A methionine, with its long, flexible, sulfur-containing side chain, sits on a β-strand of the YjcQ protein from Bacillales. The surface around it mixes aliphatic and aromatic residues with charged ones from nearby loops and helices. This protein is our target, and the binder is a helical minibinder of 80 residues.

Target sequence: MKEINRKKLIYSILKEIEKGNEPKREDYGLEFEQWGELAELIRDCGFVRNLGVMYANDVVYIVSFSSAKITIQGLDYLEENSVFARTYKGLKEVRDWLK

Starting binder sequence: SEEEKERKKELARIIVKALLGNAPNGDPEELLRKTKKVENGKELREFLKEQFPHFASGIDQFEDSVLDEALNTFKEIANQ

Folding the sequences together gives this model.
């Protein structure tokens, strides 16, 4: 996954969580491995708490954002990457970003 | 296709390994015992959402056909 697309995806995921929504893999048209990679990165960067992740051989993740809450670090990410806010109106714009 | 069936079987094995490794109360044998009454992937989905309520949305992302294969894997392990 290209670095810029990853940053845009993280922005969208955190923005949905900030709004009180649950981001889901199908909303982004991602494969399970790609979705799990993003979830792992978000967790490792400390952007959310209560993120549910299960590992099997580092290939497939079972991921749940249902209890995820954005942290101060996640809010800082949204502020530092606010350039993406110009094009983020919802999940439809995210699919255009991935093209 | 035969390639797609093999992909689903491999994904199912990975899913089952993850679920057993994270079994409620650290008790994979209890999880296996309870799957014996499950008859298909649709029933497995609802059973797993009950057993792993924090992961319900993640479990819902798998196709019924993948969960059919996961059920086969659970039953194979349970009979060993």

All structures and binding outcomes here are predicted by computation, and none is measured. Each variant is compared with the reference, the best design up to that point, beginning with the starting sequence. Replacements are always in the binder.

## Variant 1: positions 19 and 55

With Leu19→Phe/Phe55→Ser, the binder is predicted to bind more weakly. Helix 1 gains an aromatic ring, while a loop trades one for a small hydroxyl side chain. Neither this variant nor the starting design can be placed reliably on the target, so contacts cannot explain the difference.

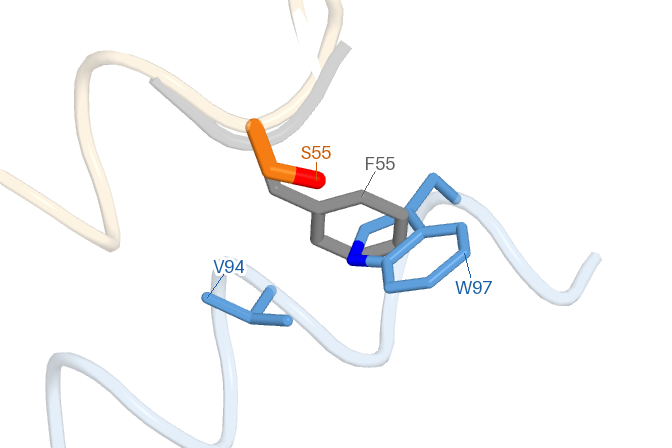
Phe55→Ser near target Val94 and Trp97, with the old binder laid onto the new pose; in close-ups the old side chain is gray, the new one orange and target residues blue. Dashes in these pictures mark polar contacts in a single prediction; the text follows the consensus of the predictions, so the two can differ.

## Variant 2: position 19

Leu19→Ile makes the modelled interface deteriorate. Isoleucine matches leucine in size but branches closer to the backbone, which may suit helix 1 less well. The binding geometry remains uncertain, and leucine stays.

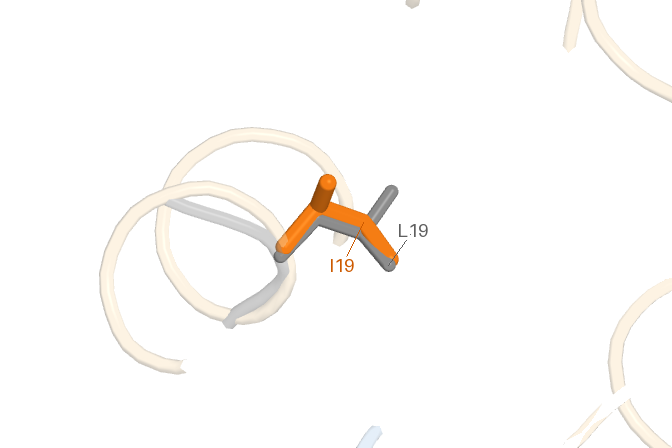
Leu19→Ile, with the old binder laid onto the new pose and no target residue close enough to draw.

## Variant 3: positions 15 and 61

Ile15→Lys/Gln61→Lys weakens predicted binding. Helices 1 and 4 each gain a positive charge, and helix 1 gives up a hydrophobic side chain. There is no dependable model of the complex, and the two effects cannot be separated.

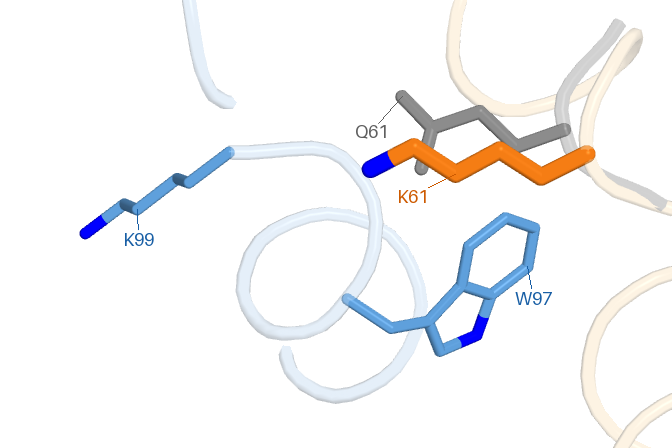
Gln61→Lys near target Trp97 and Lys99, with the old binder laid onto the new pose.

## Variant 4: position 61

The modelled interface deteriorates with Gln61→Ile. A polar amide in helix 4 becomes a branched hydrocarbon with no side-chain hydrogen bonding. The binder's placement is still too uncertain to supply a cause.

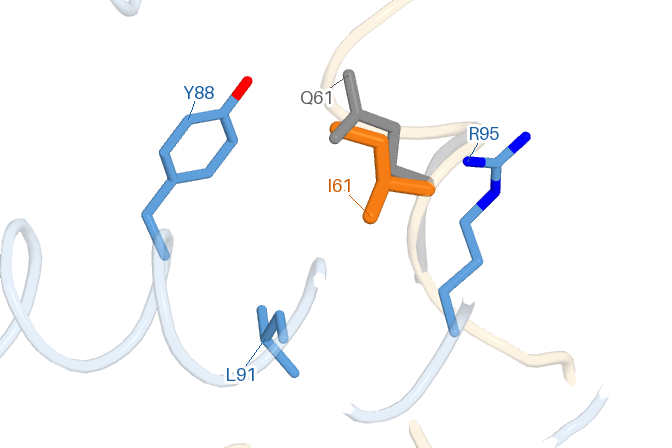
Gln61→Ile near target Tyr88, Leu91 and Arg95, with the old binder laid onto the new pose.

## Variant 5: position 52

A binder carrying Phe52→Asp is predicted to bind more weakly. Putting a carboxylate in place of this loop's ring removes nonpolar surface, a plausible cost, though there are no trustworthy contacts to confirm it. The starting design remains the reference.

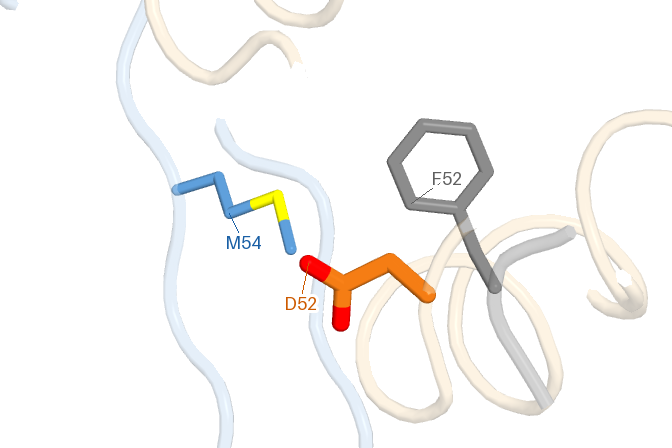
Phe52→Asp beside target Met54.

## Variant 6: position 58

With Gly58→Ala, the modelled interface improves greatly. The binder now takes up a well-defined position, in which Ala58 of helix 4 only grazes target Ile62 and Val63.

So light a contact seems insufficient to explain the gain. Glycine allows the backbone much freedom, whereas alanine favors a helix, so the methyl group probably steadies helix 4 while fitting beside the target strand. This variant becomes the reference.

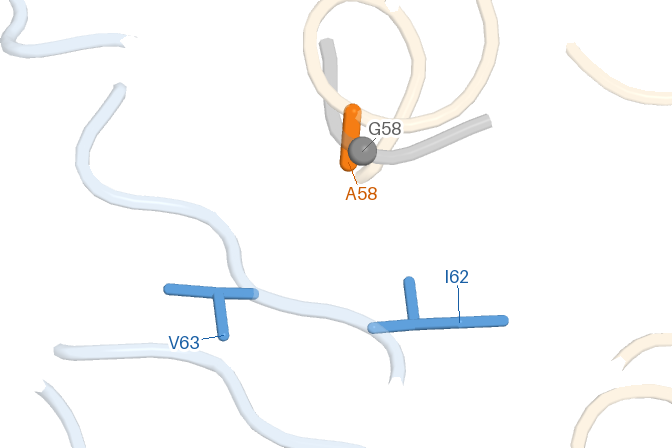
Gly58→Ala beside target Ile62 and Val63.

## Variant 7: positions 7 and 55

The Arg7→Thr/Phe55→Tyr variant is predicted to bind far more weakly. In the reference, Arg7 of binder helix 1 forms a salt bridge with target Glu31, and the binder's loop residue Phe55 lies against target Gly52, Val53, Met54, Ile62 and Ser64.

The variant has no reliable placement. Threonine cannot make the salt bridge, and tyrosine's hydroxyl may be hard to accommodate on this largely nonpolar patch. Either could be responsible, and neither is kept.

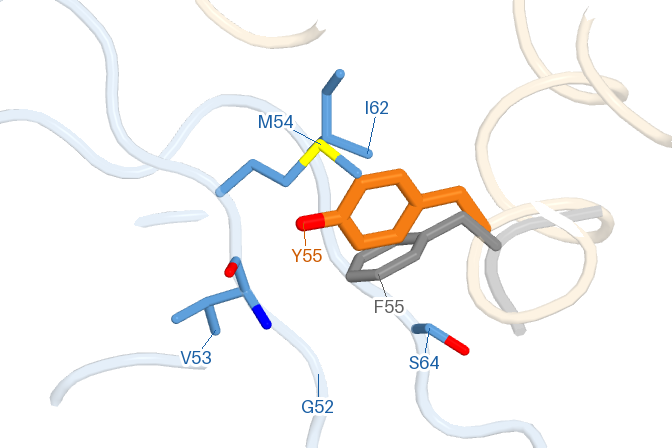
Phe55→Tyr laid onto the reference pose, with target Gly52, Val53, Met54, Ile62 and Ser64.

## Variant 8: positions 11 and 58

Leu11→Pro/Ala58→Val causes the modelled interface to deteriorate sharply. Binder Leu11 normally rests on target Phe32, but the complex is now poorly defined. Proline lacks the backbone NH needed for helical hydrogen bonding and may distort helix 1. Valine is bulkier than alanine and less suited to a helix, so helix 4 may suffer too. Both replacements are dropped.

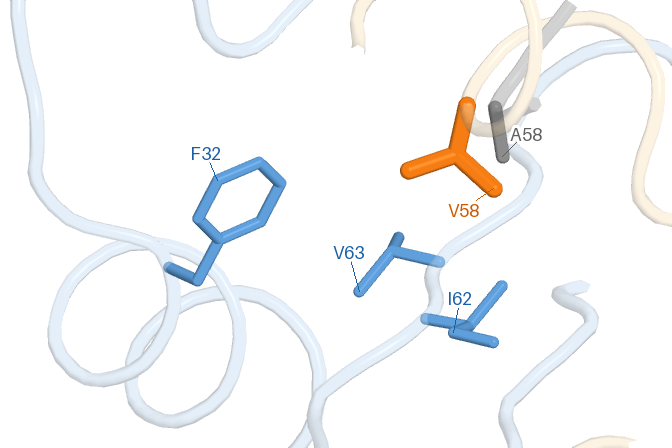
Ala58→Val laid onto the reference pose, with target Phe32, Ile62 and Val63.

## Variant 9: positions 17 and 62

Predicted binding is much weaker with Lys17→Gly/Phe62→His. In the reference, binder Lys17 hydrogen-bonds to target Asn57, while binder Phe62 reaches from a loop to target Phe32 and Ile62.

Glycine removes the bonding side chain and may loosen helix 1. Histidine offers a smaller, more polar ring to a hydrophobic surface. The pair leaves no convincing binding arrangement, and the reference stands.

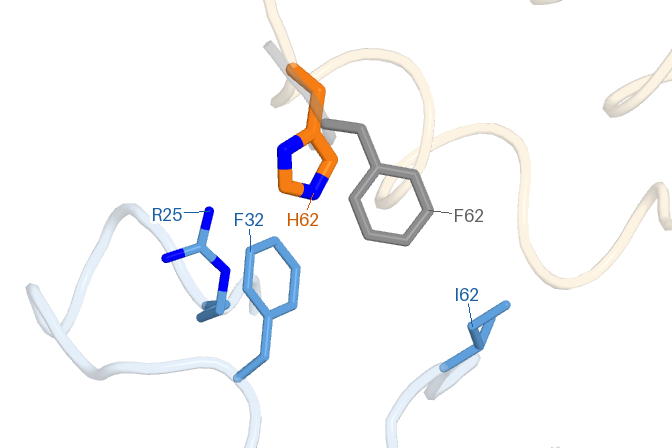
Phe62→His laid onto the reference pose, with target Arg25, Phe32 and Ile62.

## Variant 10: position 68

Asp68→Gln leaves the modelled interface essentially unchanged. Helix 5 loses a negative charge, but neither side chain makes a lasting contact with the target, consistent with a neutral result. The reference keeps aspartate.

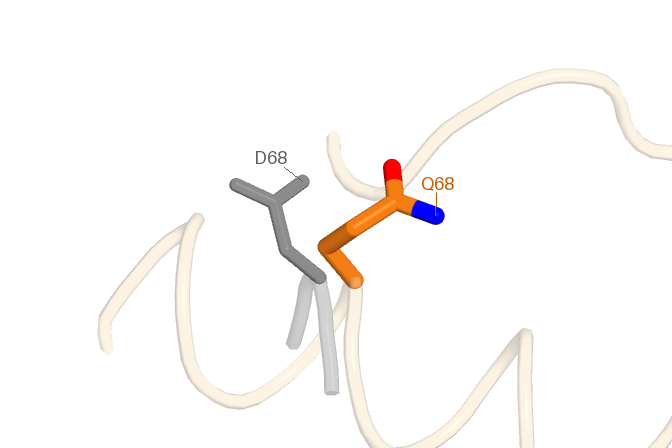
Asp68→Gln, with no target residue close enough to draw.

## Variant 11: position 22

With Asn22→Val, the binder is predicted to bind far more weakly. Asn22 in helix 1 leans against target Met54, whereas the valine variant finds no settled position. A hydrophobic neighbor evidently does not guarantee that a more hydrophobic replacement helps. Valine's branched shape may fit poorly or strain the helix, and asparagine is retained.

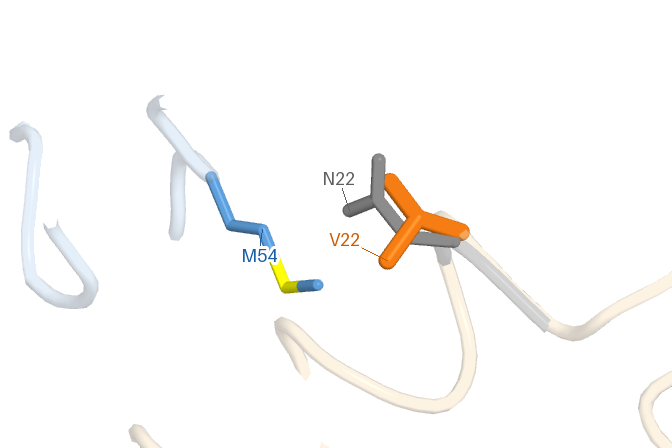
Asn22→Val laid onto the reference pose, with target Met54.

## Variant 12: positions 14 and 54

The Ile14→Lys/His54→Asn variant is predicted to bind more tightly. In helix 1, Ile14 contacts target Tyr61, and Lys14 keeps that contact while also reaching target Ala56. Lysine can do this because its charge sits at the end of a long hydrocarbon stem.

In the binder loop, His54 makes backbone hydrogen bonds to target Ser64 and Ser66, and Asn54 retains only the link to Ser64. Elsewhere, binder Lys17 gains packing against target Ala56, and binder Ala18 against target Met54. Closer seating of helix 1 may explain the gain, but neither replacement can be credited alone. Both enter the new reference.

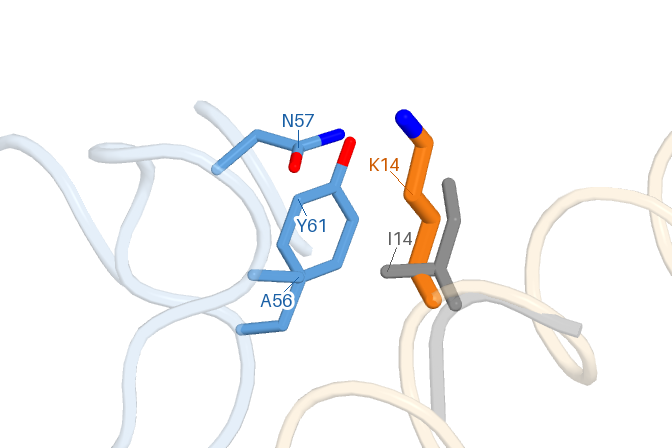
Ile14→Lys beside target Ala56, Asn57 and Tyr61.

## Variant 13: position 18

The modelled interface deteriorates severely with Ala18→Asn. Ala18 in helix 1 nestles against target Met54 and Ile62. With asparagine the binder docks differently, and the new side chain meets target Trp97 instead. A larger, polar group probably cannot fit the close hydrophobic contact that alanine makes, and the replacement is discarded.

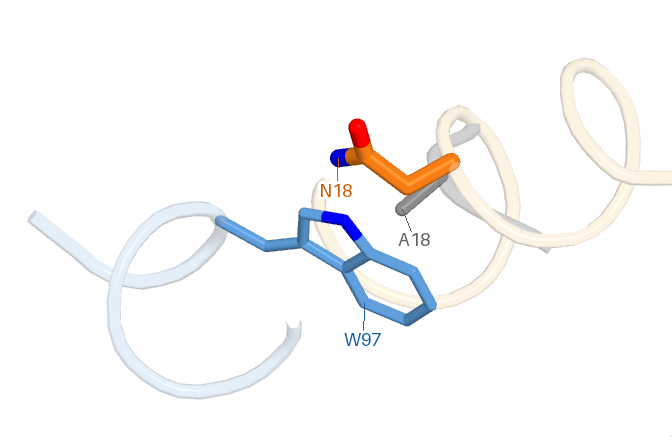
Ala18→Asn beside target Trp97, with the old binder laid onto the new pose.

## Variant 14: position 19

Leu19→Ile, now made in the current reference, greatly weakens predicted binding. Both isomers contact target Met54 and Ile62, so the immediate partners do not explain the loss.

Farther away, binder Arg7 loses its salt bridge to target Glu31, and binder Gln61 stops packing against target Lys24. In return, binder Lys14 gains a salt bridge to target Glu33, binder Asn54 a backbone hydrogen bond to target Ser66, and binder Phe55 contact with target Val63. Altered branching in helix 1 may shift the whole fit. New contacts need not mean a better design, and leucine stays.

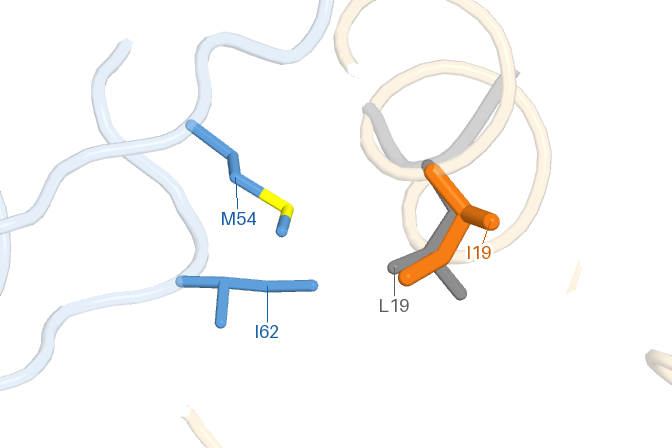
Leu19→Ile beside target Met54 and Ile62.

## Variant 15: positions 19 and 61

With Leu19→Arg/Gln61→Met, the modelled interface deteriorates greatly. Arginine brings a charge to where leucine meets target Met54 and Ile62. Methionine displaces a helix 4 glutamine that lies along target Lys24 and hydrogen-bonds to the backbone of target Arg25. Either change could explain why the binder no longer docks reliably, and the reference is unchanged.

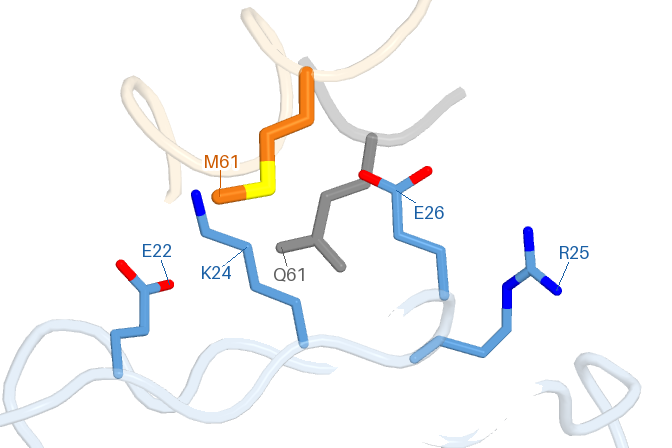
Gln61→Met laid onto the reference pose, with target Glu22, Lys24, Arg25 and Glu26.

## Variant 16: position 61

Gln61→Met alone gives a binder predicted to bind far more weakly. Its placement is again uncertain, so this replacement is enough to disrupt the model without binder Arg19. Methionine has roughly glutamine's reach and could in principle lie along target Lys24, but it has no amide to bond with the backbone of target Arg25. That missing bond is a likely cause, and glutamine is kept.

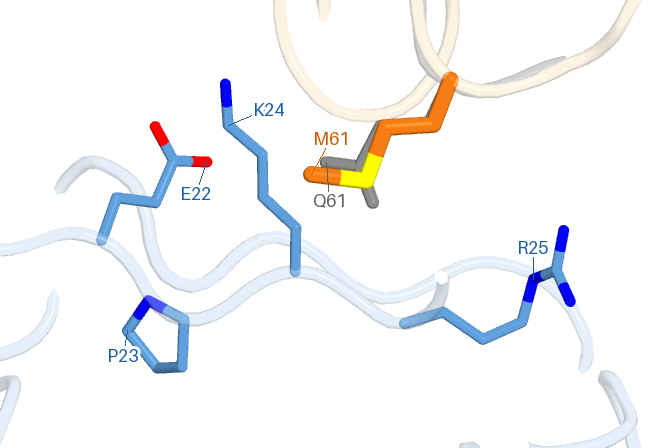
Gln61→Met laid onto the reference pose, with target Glu22, Pro23, Lys24 and Arg25.

## Variant 17: position 68

When Asp68→Gln is made alongside binder Lys14 and Asn54, the modelled interface improves. This helix 5 position still has no persistent target partner, and the salt bridge from binder Arg7 to target Glu31 disappears, so the contacts do not account for the gain.

An indirect effect on charge or helix stability is possible, but it would have to depend on the surrounding sequence, since the same replacement is neutral in variant 10. Gln68 joins the reference.

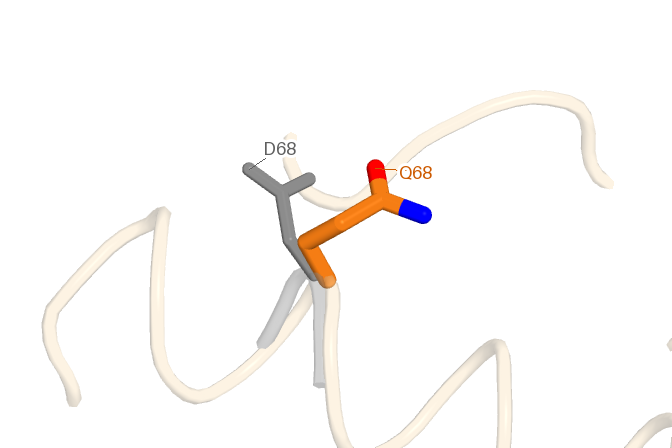
Asp68→Gln, with no target residue near enough to be shown.

## Variant 18: position 17

Predicted binding becomes much weaker with Lys17→Arg. Lysine reaches from helix 1 to rest against target Ala56 and Asn57, hydrogen-bonding to the latter. Arginine only brushes these residues and loses the bond. Since the charge is preserved, the problem is probably the shape and reach of the broad guanidinium group. The reference retains lysine.

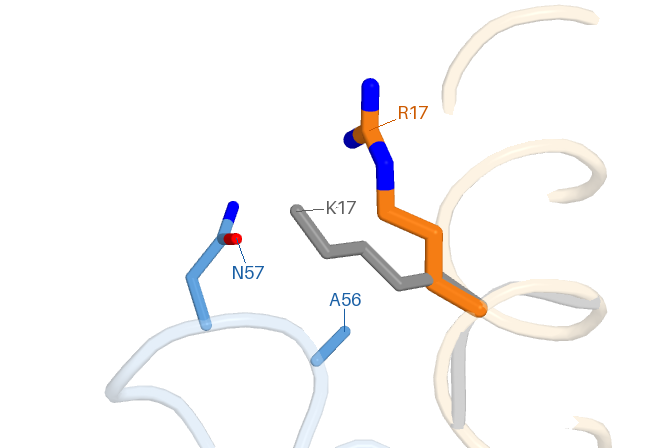
Lys17→Arg beside target Ala56 and Asn57.

## Variant 19: positions 18 and 52

Ala18→Trp/Phe52→Trp makes the modelled interface deteriorate sharply. Binder Ala18 in helix 1 and Phe52 in a loop both adjoin target Met54, and with tryptophans there no clear binding mode emerges. Crowding is plausible, particularly where an indole replaces a methyl group, although the pair does not isolate either effect. Neither is carried forward.

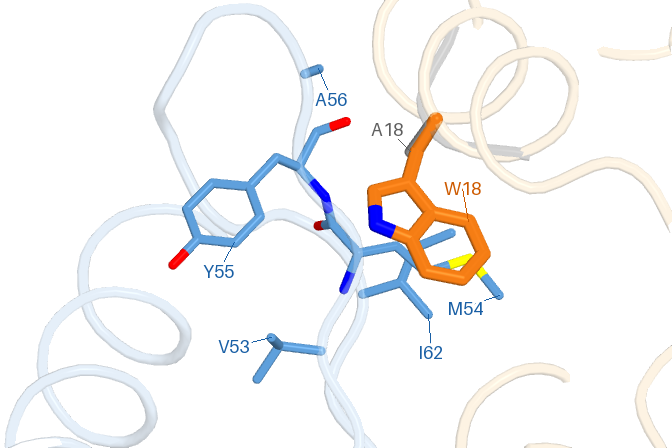
Ala18→Trp laid onto the reference pose, with target Val53, Met54, Tyr55, Ala56 and Ile62.

## The resulting design

The best design overall is variant 17, which carries Ile14→Lys/His54→Asn/Gly58→Ala/Asp68→Gln. It is predicted to bind far more tightly than the starting design, and its interface is modelled with confidence.

Final binder sequence: SEEEKERKKELARKIVKALLGNAPNGDPEELLRKTKKVENGKELREFLKEQFPNFASAIDQFEDSVLQEALNTFKEIANQ

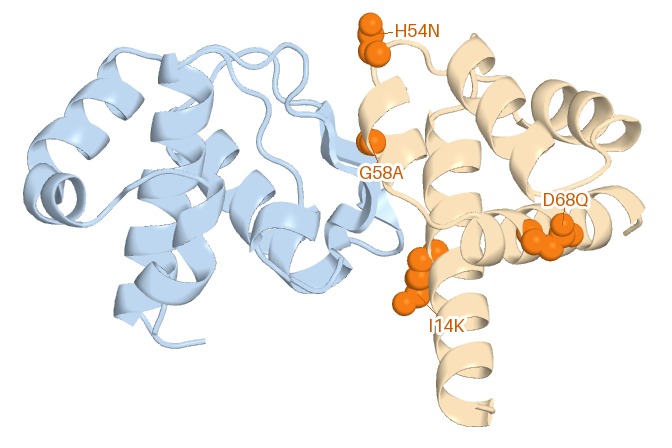
The whole final complex, with the target pale blue, the binder pale orange and side chains that differ from the start as orange spheres.

## What this target wants from a binder

The predictions favor a close, mostly hydrophobic fit around target Met54 and Ile62. The binder supplies it with a small Ala18, with Leu19 and Asn22 on the same helix, and with phenylalanines at 52, 55 and 62. Binder Leu11 extends the packing to target Phe32 and Tyr61. Support for Leu11 and the rings comes mainly from contacts and paired replacements, so their individual requirements are less certain.

Around this center, the models favor polar side chains of the right reach. Binder Lys14 packs against and hydrogen-bonds to target Tyr61, binder Lys17 does the same with target Asn57, and binder Gln61 bonds to the backbone of target Arg25. Further hydrogen bonds join binder Asn54 to target Ser64 through the backbone, and binder Ser57 to target Glu22. Alanine is preferred to glycine at binder position 58, probably for helix stability, while glutamine at 68 helps only in the background containing Lys14 and Asn54.

The predictions argue against larger or polar groups at binder position 18, β-branched side chains at 19 and 22, and loss of the amide at 61. Even conservative replacements such as Leu19→Ile and Lys17→Arg are strongly disfavored, which suggests that this surface selects for side-chain shape as well as hydrophobicity and charge.